# A Helical Minibinder on the Surface of a Rieske Domain

The surface covered by this binder belongs to a bacterial Rieske domain-containing protein. It consists mostly of loops, along with a few strand residues and both ends of the chain, and it mixes acidic side chains with glycines and nonpolar residues. Every structure and every effect on binding described here was computed, not measured.

Target sequence: MADWVKVSEVGELAPGEKKQIDLDGIEVALFNVEGEYFCIEDICTHDGAPLCHGRFSGDEITCPRHGARFSVKTGAALCMPAVEPTETYPVKVEGTDIMIEIDL

Starting design, 79 residues: GLFGALDRVMASGERTSFTPDEEREMRRLAREELDVMPFSVLRAELKRRMKAVPKGSAKSRIYRLILRLLRDVFRERMQ

Predicted complex (target, then binder):
Amino acid sequence: MADWVKVSEVGELAPGEKKQIDLDGIEVALFNVEGEYFCIEDICTHDGAPLCHGRFSGDEITCPRHGARFSVKTGAALCMPAVEPTETYPVKVEGTDIMIEIDL
Amino acid sequence: GLFGALDRVMASGERTSFTPDEEREMRRLAREELDVMPFSVLRAELKRRMKAVPKGSAKSRIYRLILRLLRDVFRERMQ
Repeated sequence: MADWVKVSEVGELAPGEKKQIDLDGIEVALFNVEGEYFCIEDICTHDGAPLCHGRFSGDEITCPRHGARFSVKTGAALCMPAVEPTETYPVKVEGTDIMIEIDL
Repeated sequence: GLFGALDRVMASGERTSFTPDEEREMRRLAREELDVMPFSVLRAELKRRMKAVPKGSAKSRIYRLILRLLRDVFRERMQ
């Protein structure tokens, strides 16, 4: 059963910024795209690299190892060498708390 | 195999971590499993098994450890 889990606060992540959160062995990446928050699993589906270490531009994250690009909104693999999407998690803001829905 | 070794660790009580010897064995078995099964398939199966045990349980913690270990092995493999 999935639960809503606090991963950050609104004031901690400005537009164009990203943050890795370790949820007891499951790493996720939280992104601020022009004031809207998105969350994907922090793993490149091609090579396992932490996506959060790559370049975040617009609504795309580029894997730091082989340059595969992913949509931070949908998790979609946008170019080779990646073909599989990342897992995504719904995000909501309650007061100042940024929460994701994740089945831990 | 990997799943059999995991089952043995979980059957031995309320374990929340691997010993160093068990971690080495799990890494070896993970490498072997990746020779015959894609990372995405193996990851999905481990997540499915994790979701079938009570949240916050010792078993859930062990699955999270093996998911992290598998990711690390995959990263090394794909360098």

At the start, binder helix 3 lay against target E41, I43, E84 and E87. Helix 4 ran from target D22, D24 and E27 across the H46–P50 loop to R65, and the binder loop between these helices reached the target's N-terminus. Each mutant was made from the best design so far and compared with it.

## The face of helix 3

The predicted verdict on R43->W was improved binding. The arginine had formed a salt bridge with target E41, whereas the tryptophan rested against target I43. The binder shifted, moving its F39 from target I43 to D47 and G48 and bringing its S40 against target H46. A broad ring on a nonpolar side chain apparently seated the helix better than the charge pair had. W43 was carried forward.

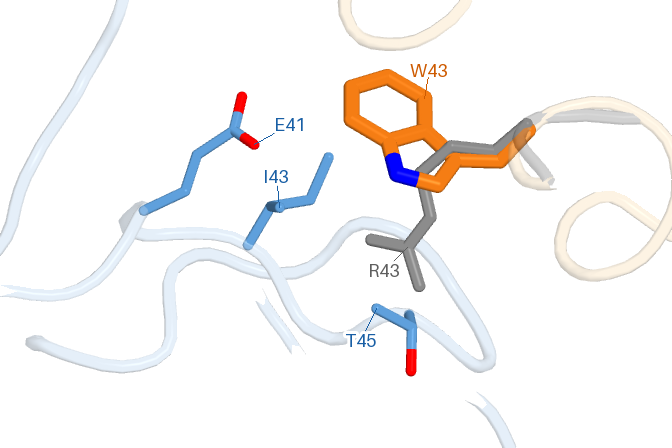
R43->W near target E41, I43 and T45, with the old binder laid onto the new pose, the old side chain gray, the new one orange and target residues blue. Dashes in these pictures mark polar contacts in a single prediction; some don't hold up in repeat predictions, and the text doesn't count them.

For W43->T, the model expected binding to fall. Threonine made no lasting contact, and the binder shifted again, its F39 leaving target D47 and G48 to return to I43. The short side chain probably could not span the gap that the ring had filled, so W43 stayed.

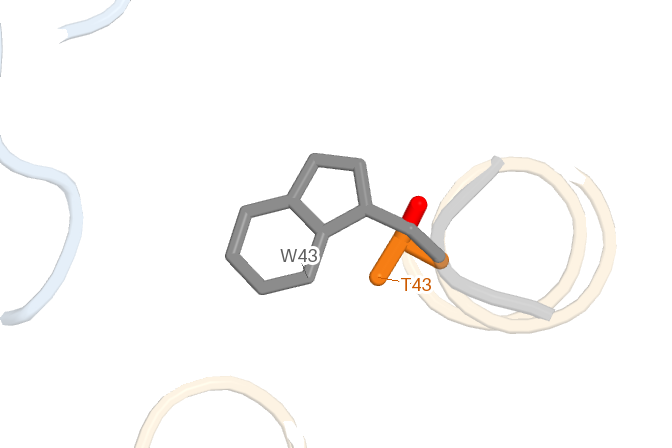
W43->T, with the old binder laid onto the new pose and no target residue near enough to draw.

K51->S rendered the binder no more or less sticky toward the target in the prediction. Binder K51 had lost its contact with target D103 when W43 arrived, and serine found no partner either. With little at stake at this position, the lysine was retained.

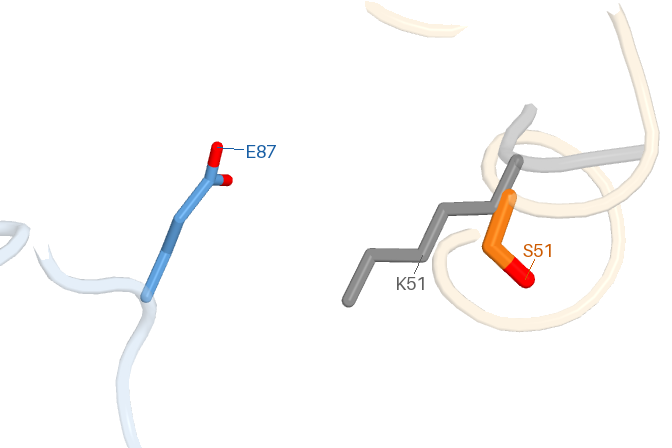
K51->S near target E87.

## The face of helix 4

The computed verdict on R68->I was improved binding. The arginine had hydrogen-bonded to the backbone of target D24 and leaned on G25. Isoleucine kept only the G25 contact, while binder R64 gained packing against target I26. Glycine leaves its backbone exposed, and a compact nonpolar side chain may cover such a spot better than a long, flexible one. I68 joined W43 in the best design so far.

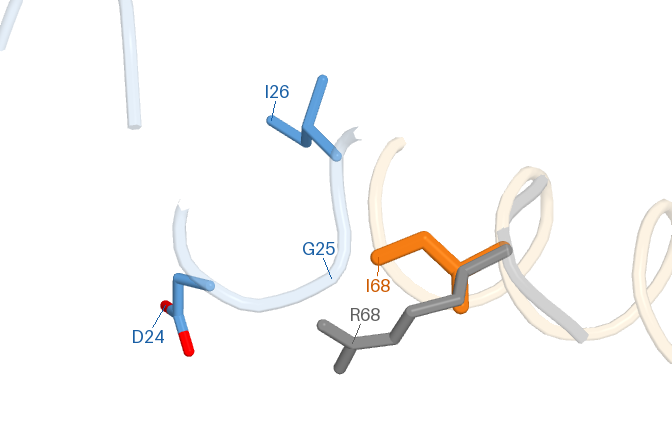
R68->I beside target D24, G25 and I26.

For R75->L, the model expected binding to fall sharply. The arginine had paired with target E27, hydrogen-bonded to the G48 backbone and lain against P50; leucine merely touched G48. Binder R71 took over the salt bridge to target E27 but gave up its hydrogen bond to the G25 backbone. Nonpolar packing seemed a poor substitute for this polar network, and R75 stayed.

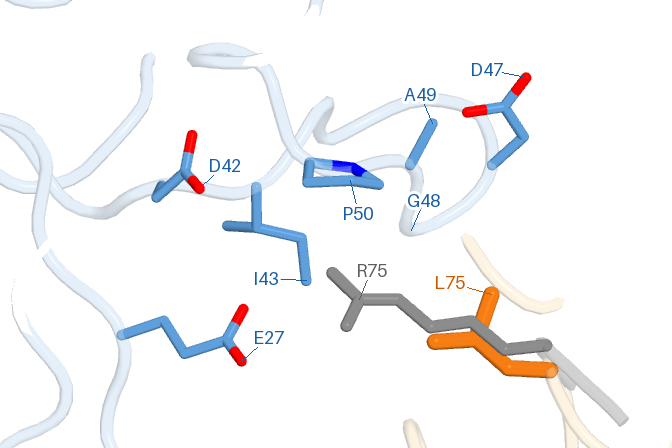
R75->L among target E27, D42, G48 and P50.

## Helix 3 and the connecting loop

W43->M left the modelled binder far less sticky toward the target. Methionine lost the packing on target I43 and only grazed E41. As the pose shifted, binder F39 came off target D47 and G48, and binder S40 came off target H46. Nonpolar character alone was apparently insufficient, although the contacts did not explain the size of the loss. The swap was dropped.

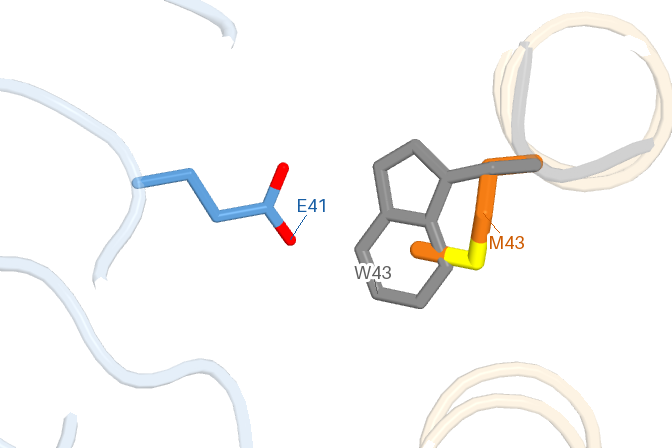
W43->M near target E41, with the old binder laid onto the new pose.

The predicted verdict on M50->R was improved binding. Methionine at this helix 3 position had no steady partner, but arginine reached target D103, forming a salt bridge with its side chain and a hydrogen bond to its backbone. Binder K55 also gained packing on target D103 and a backbone hydrogen bond with M1. A long, positive side chain plausibly helped secure the target's acidic C-terminal end. R50 was carried forward.

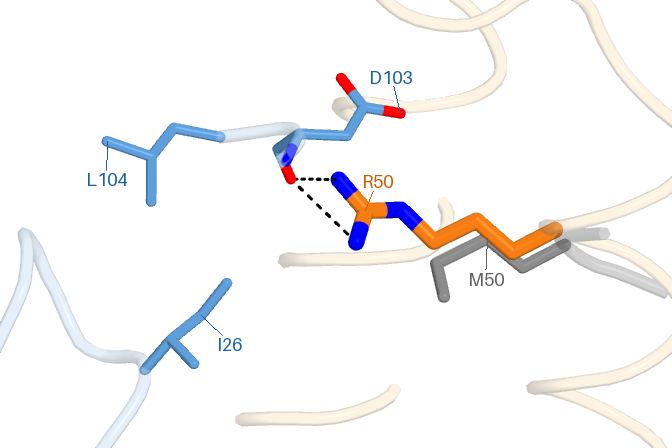
M50->R with target I26, D103 and L104.

For G56->Q, the model expected binding to hold. This loop position kept its backbone hydrogen bond to target D103, and glutamine added packing on M1 and A2 and hydrogen bonds to the M1 backbone and D3. Binder K55, however, lost its own bond to target M1. The changes may have cancelled, or contacts with a chain end may be worth little. G56 stayed.

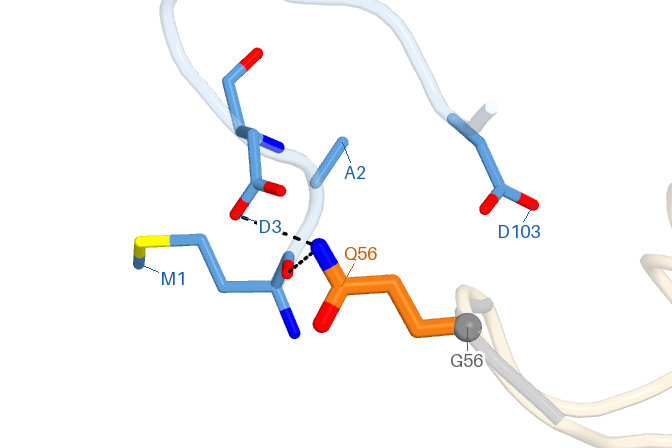
G56->Q with target M1, A2, D3 and D103.

K55->Q made the binder neither more nor less sticky, by the model's estimate. Glutamine preserved the loop's backbone bond with target M1 and its contact with D103, adding packing on M1 and a hydrogen bond to the A2 backbone. Extra contacts at the target's N-terminus again brought no clear benefit, and the swap was not kept.

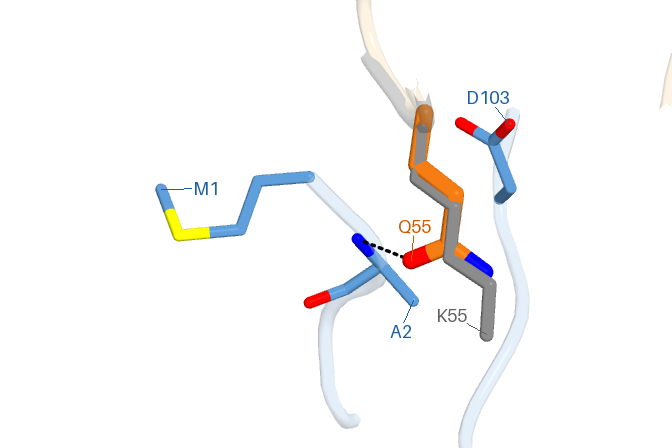
K55->Q with target M1, A2 and D103.

## Around the target's central loop

The computed verdict on F39->L was reduced binding. From helix 3, the phenylalanine had spread across target I43, T45, D47 and G48, whereas leucine reached only D47. The flat ring probably covered this stretch in a way that a smaller, branched side chain could not. F39 remained.

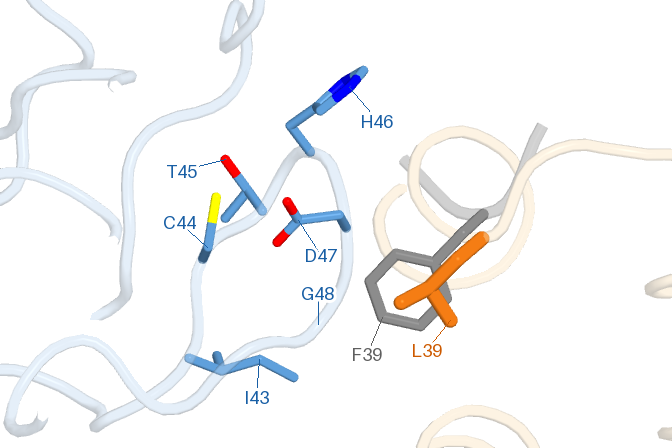
F39->L against the target loop from I43 to G48.

For M78->Y, binding was expected to hold. Near the end of helix 4, methionine and tyrosine both lay against target R65. The ring and its hydroxyl found no additional partner, which was consistent with an even exchange, and M78 was retained.

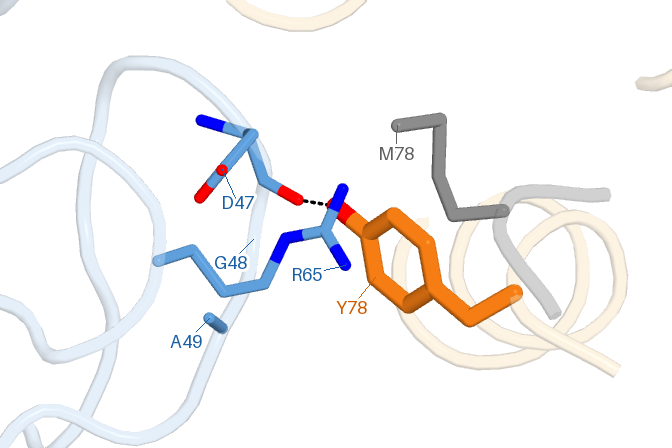
M78->Y near target D47, G48, A49 and R65.

W43->R rendered the binder less sticky toward the target in the prediction. The restored arginine regained its salt bridge with target E41 and even touched I43, and binder F74 gained contact with target G48. However, binder F39 lost target D47, binder M78 lost target R65, and binder K55 lost its bond to target M1. This suggested that part of tryptophan's value lay in positioning other residues. W43 stayed.

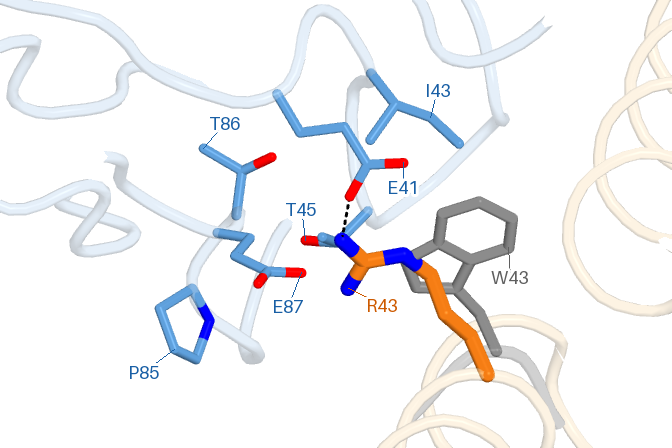
W43->R among target E41, I43, T45 and E87.

The predicted verdict on R75->K was reduced binding. Lysine kept the positive charge but only brushed target E27 and G48, giving up the salt bridge, the backbone hydrogen bond and the packing on P50. Binder K55 also lost its bond to target M1. Taken with the leucine mutant, this pointed to a need for arginine's reach and its forked, hydrogen-bonding tip. R75 was kept.

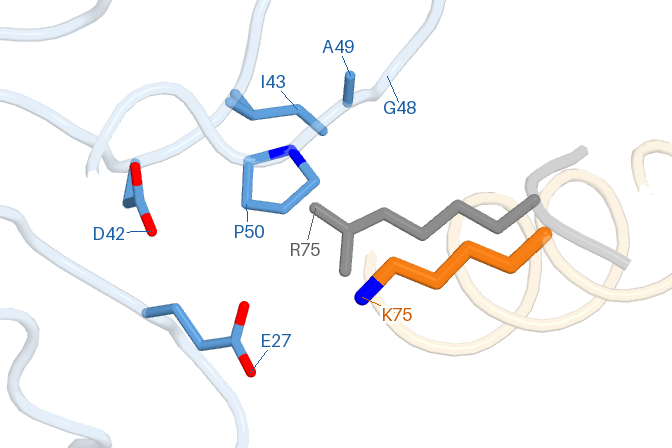
R75->K among target E27, D42, G48 and P50.

## Helix 3 opposite the glutamates

For K47->D, the model expected binding to fall. The lysine had formed salt bridges with target E41 and E87, and aspartate instead put a negative charge close to E87. Binder R50 abandoned target D103 to pair with E87. New links from binder R61 and R64 to target D24 and D103, respectively, apparently could not offset the lost pairings and the likely repulsion. K47 stayed.

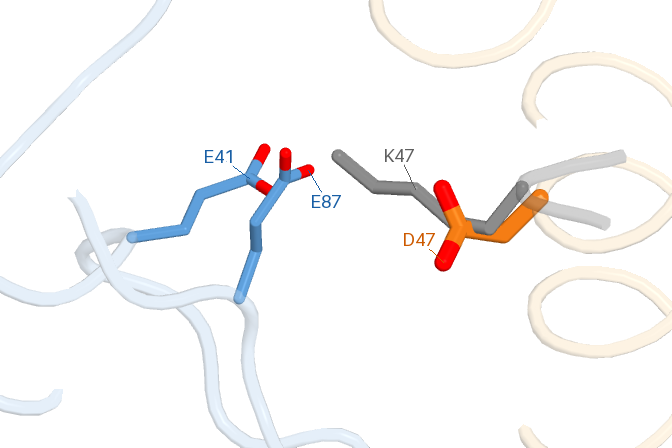
K47->D facing target E41 and E87.

W43->S made the modelled binder less sticky toward the target. Serine held no contact of its own, binder F39 slipped off target D47 and G48, and binder A44 left target E84. Binder F74 and R75 gained contacts, but seemingly too little to compensate. As with threonine, a small polar side chain probably fell short of target I43, and W43 was retained.

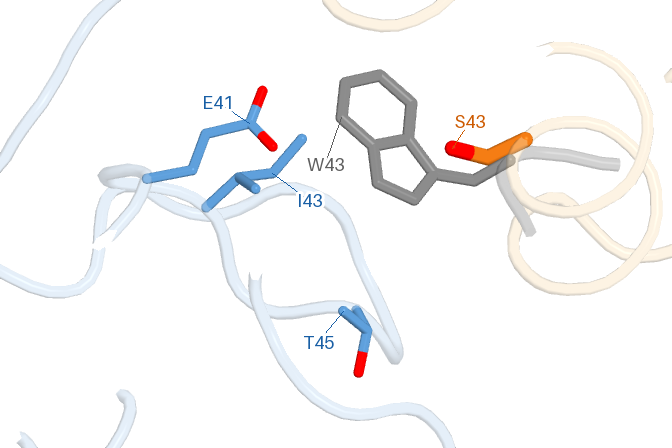
W43->S near target E41, I43 and T45.

## Along helix 4

The computed verdict on R61->K + F74->A was improved binding. Binder R61 had only skimmed target L104, whereas lysine hydrogen-bonded to its backbone. Binder F74 had rested on target D47, which alanine scarcely reached. Meanwhile, binder M78 gained packing on target G48 and A49, and binder R75 added a hydrogen bond to the backbone of target D42. Removing the ring may have let its neighbours settle closer, but neither swap was tested alone, so neither could take the credit. Both were kept.

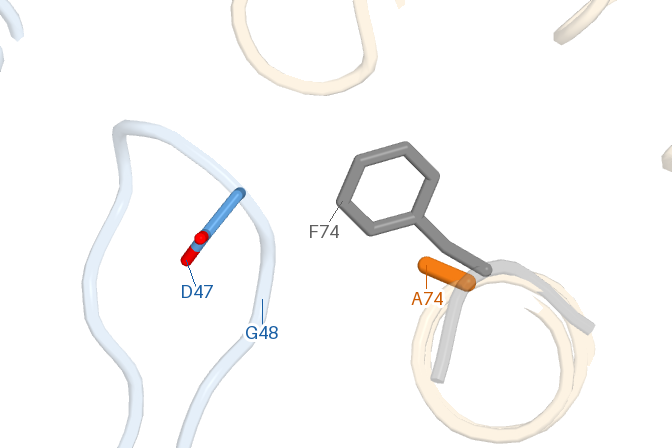
F74->A beside target D47 and G48.

## The complete interface

The best design overall carried R43->W + M50->R + R61->K + R68->I + F74->A. Its predicted binding ranked far above that of the starting design, and its interface was modelled with confidence.

Final sequence: GLFGALDRVMASGERTSFTPDEEREMRRLAREELDVMPFSVLWAELKRRRKAVPKGSAKSKIYRLILILLRDVARERMQ

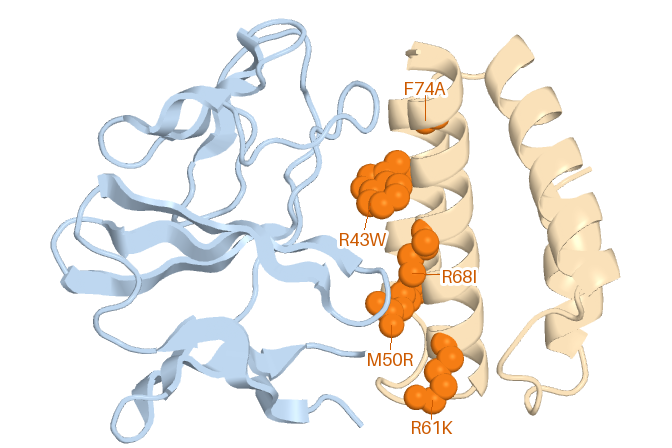
The whole final complex, with the target pale blue, the binder pale orange and the side chains that differ from the start as orange spheres.

On binder helix 3, the predictions favored aromatic rings followed by positive charges. W43 covered target E41 and I43, while binder F39 spread over the adjoining target loop. Binder K47 paired with target E41 and E87, and binder R50 with target D103.

On helix 4, they favored a compact nonpolar I68 over target G25, and specifically arginine at binder position 75, where it engaged target E27, P50 and the backbones of D42 and G48. Binder K61 and A74 were supported only as a pair. Binder positions 51, 55, 56 and 78 tolerated the swaps tried without clear gain.

The predictions argued against replacing binder W43 with small polar or long flexible side chains, trimming F39 to leucine, exchanging R75 for leucine or even lysine, and placing an acid at binder position 47, opposite the target's glutamates.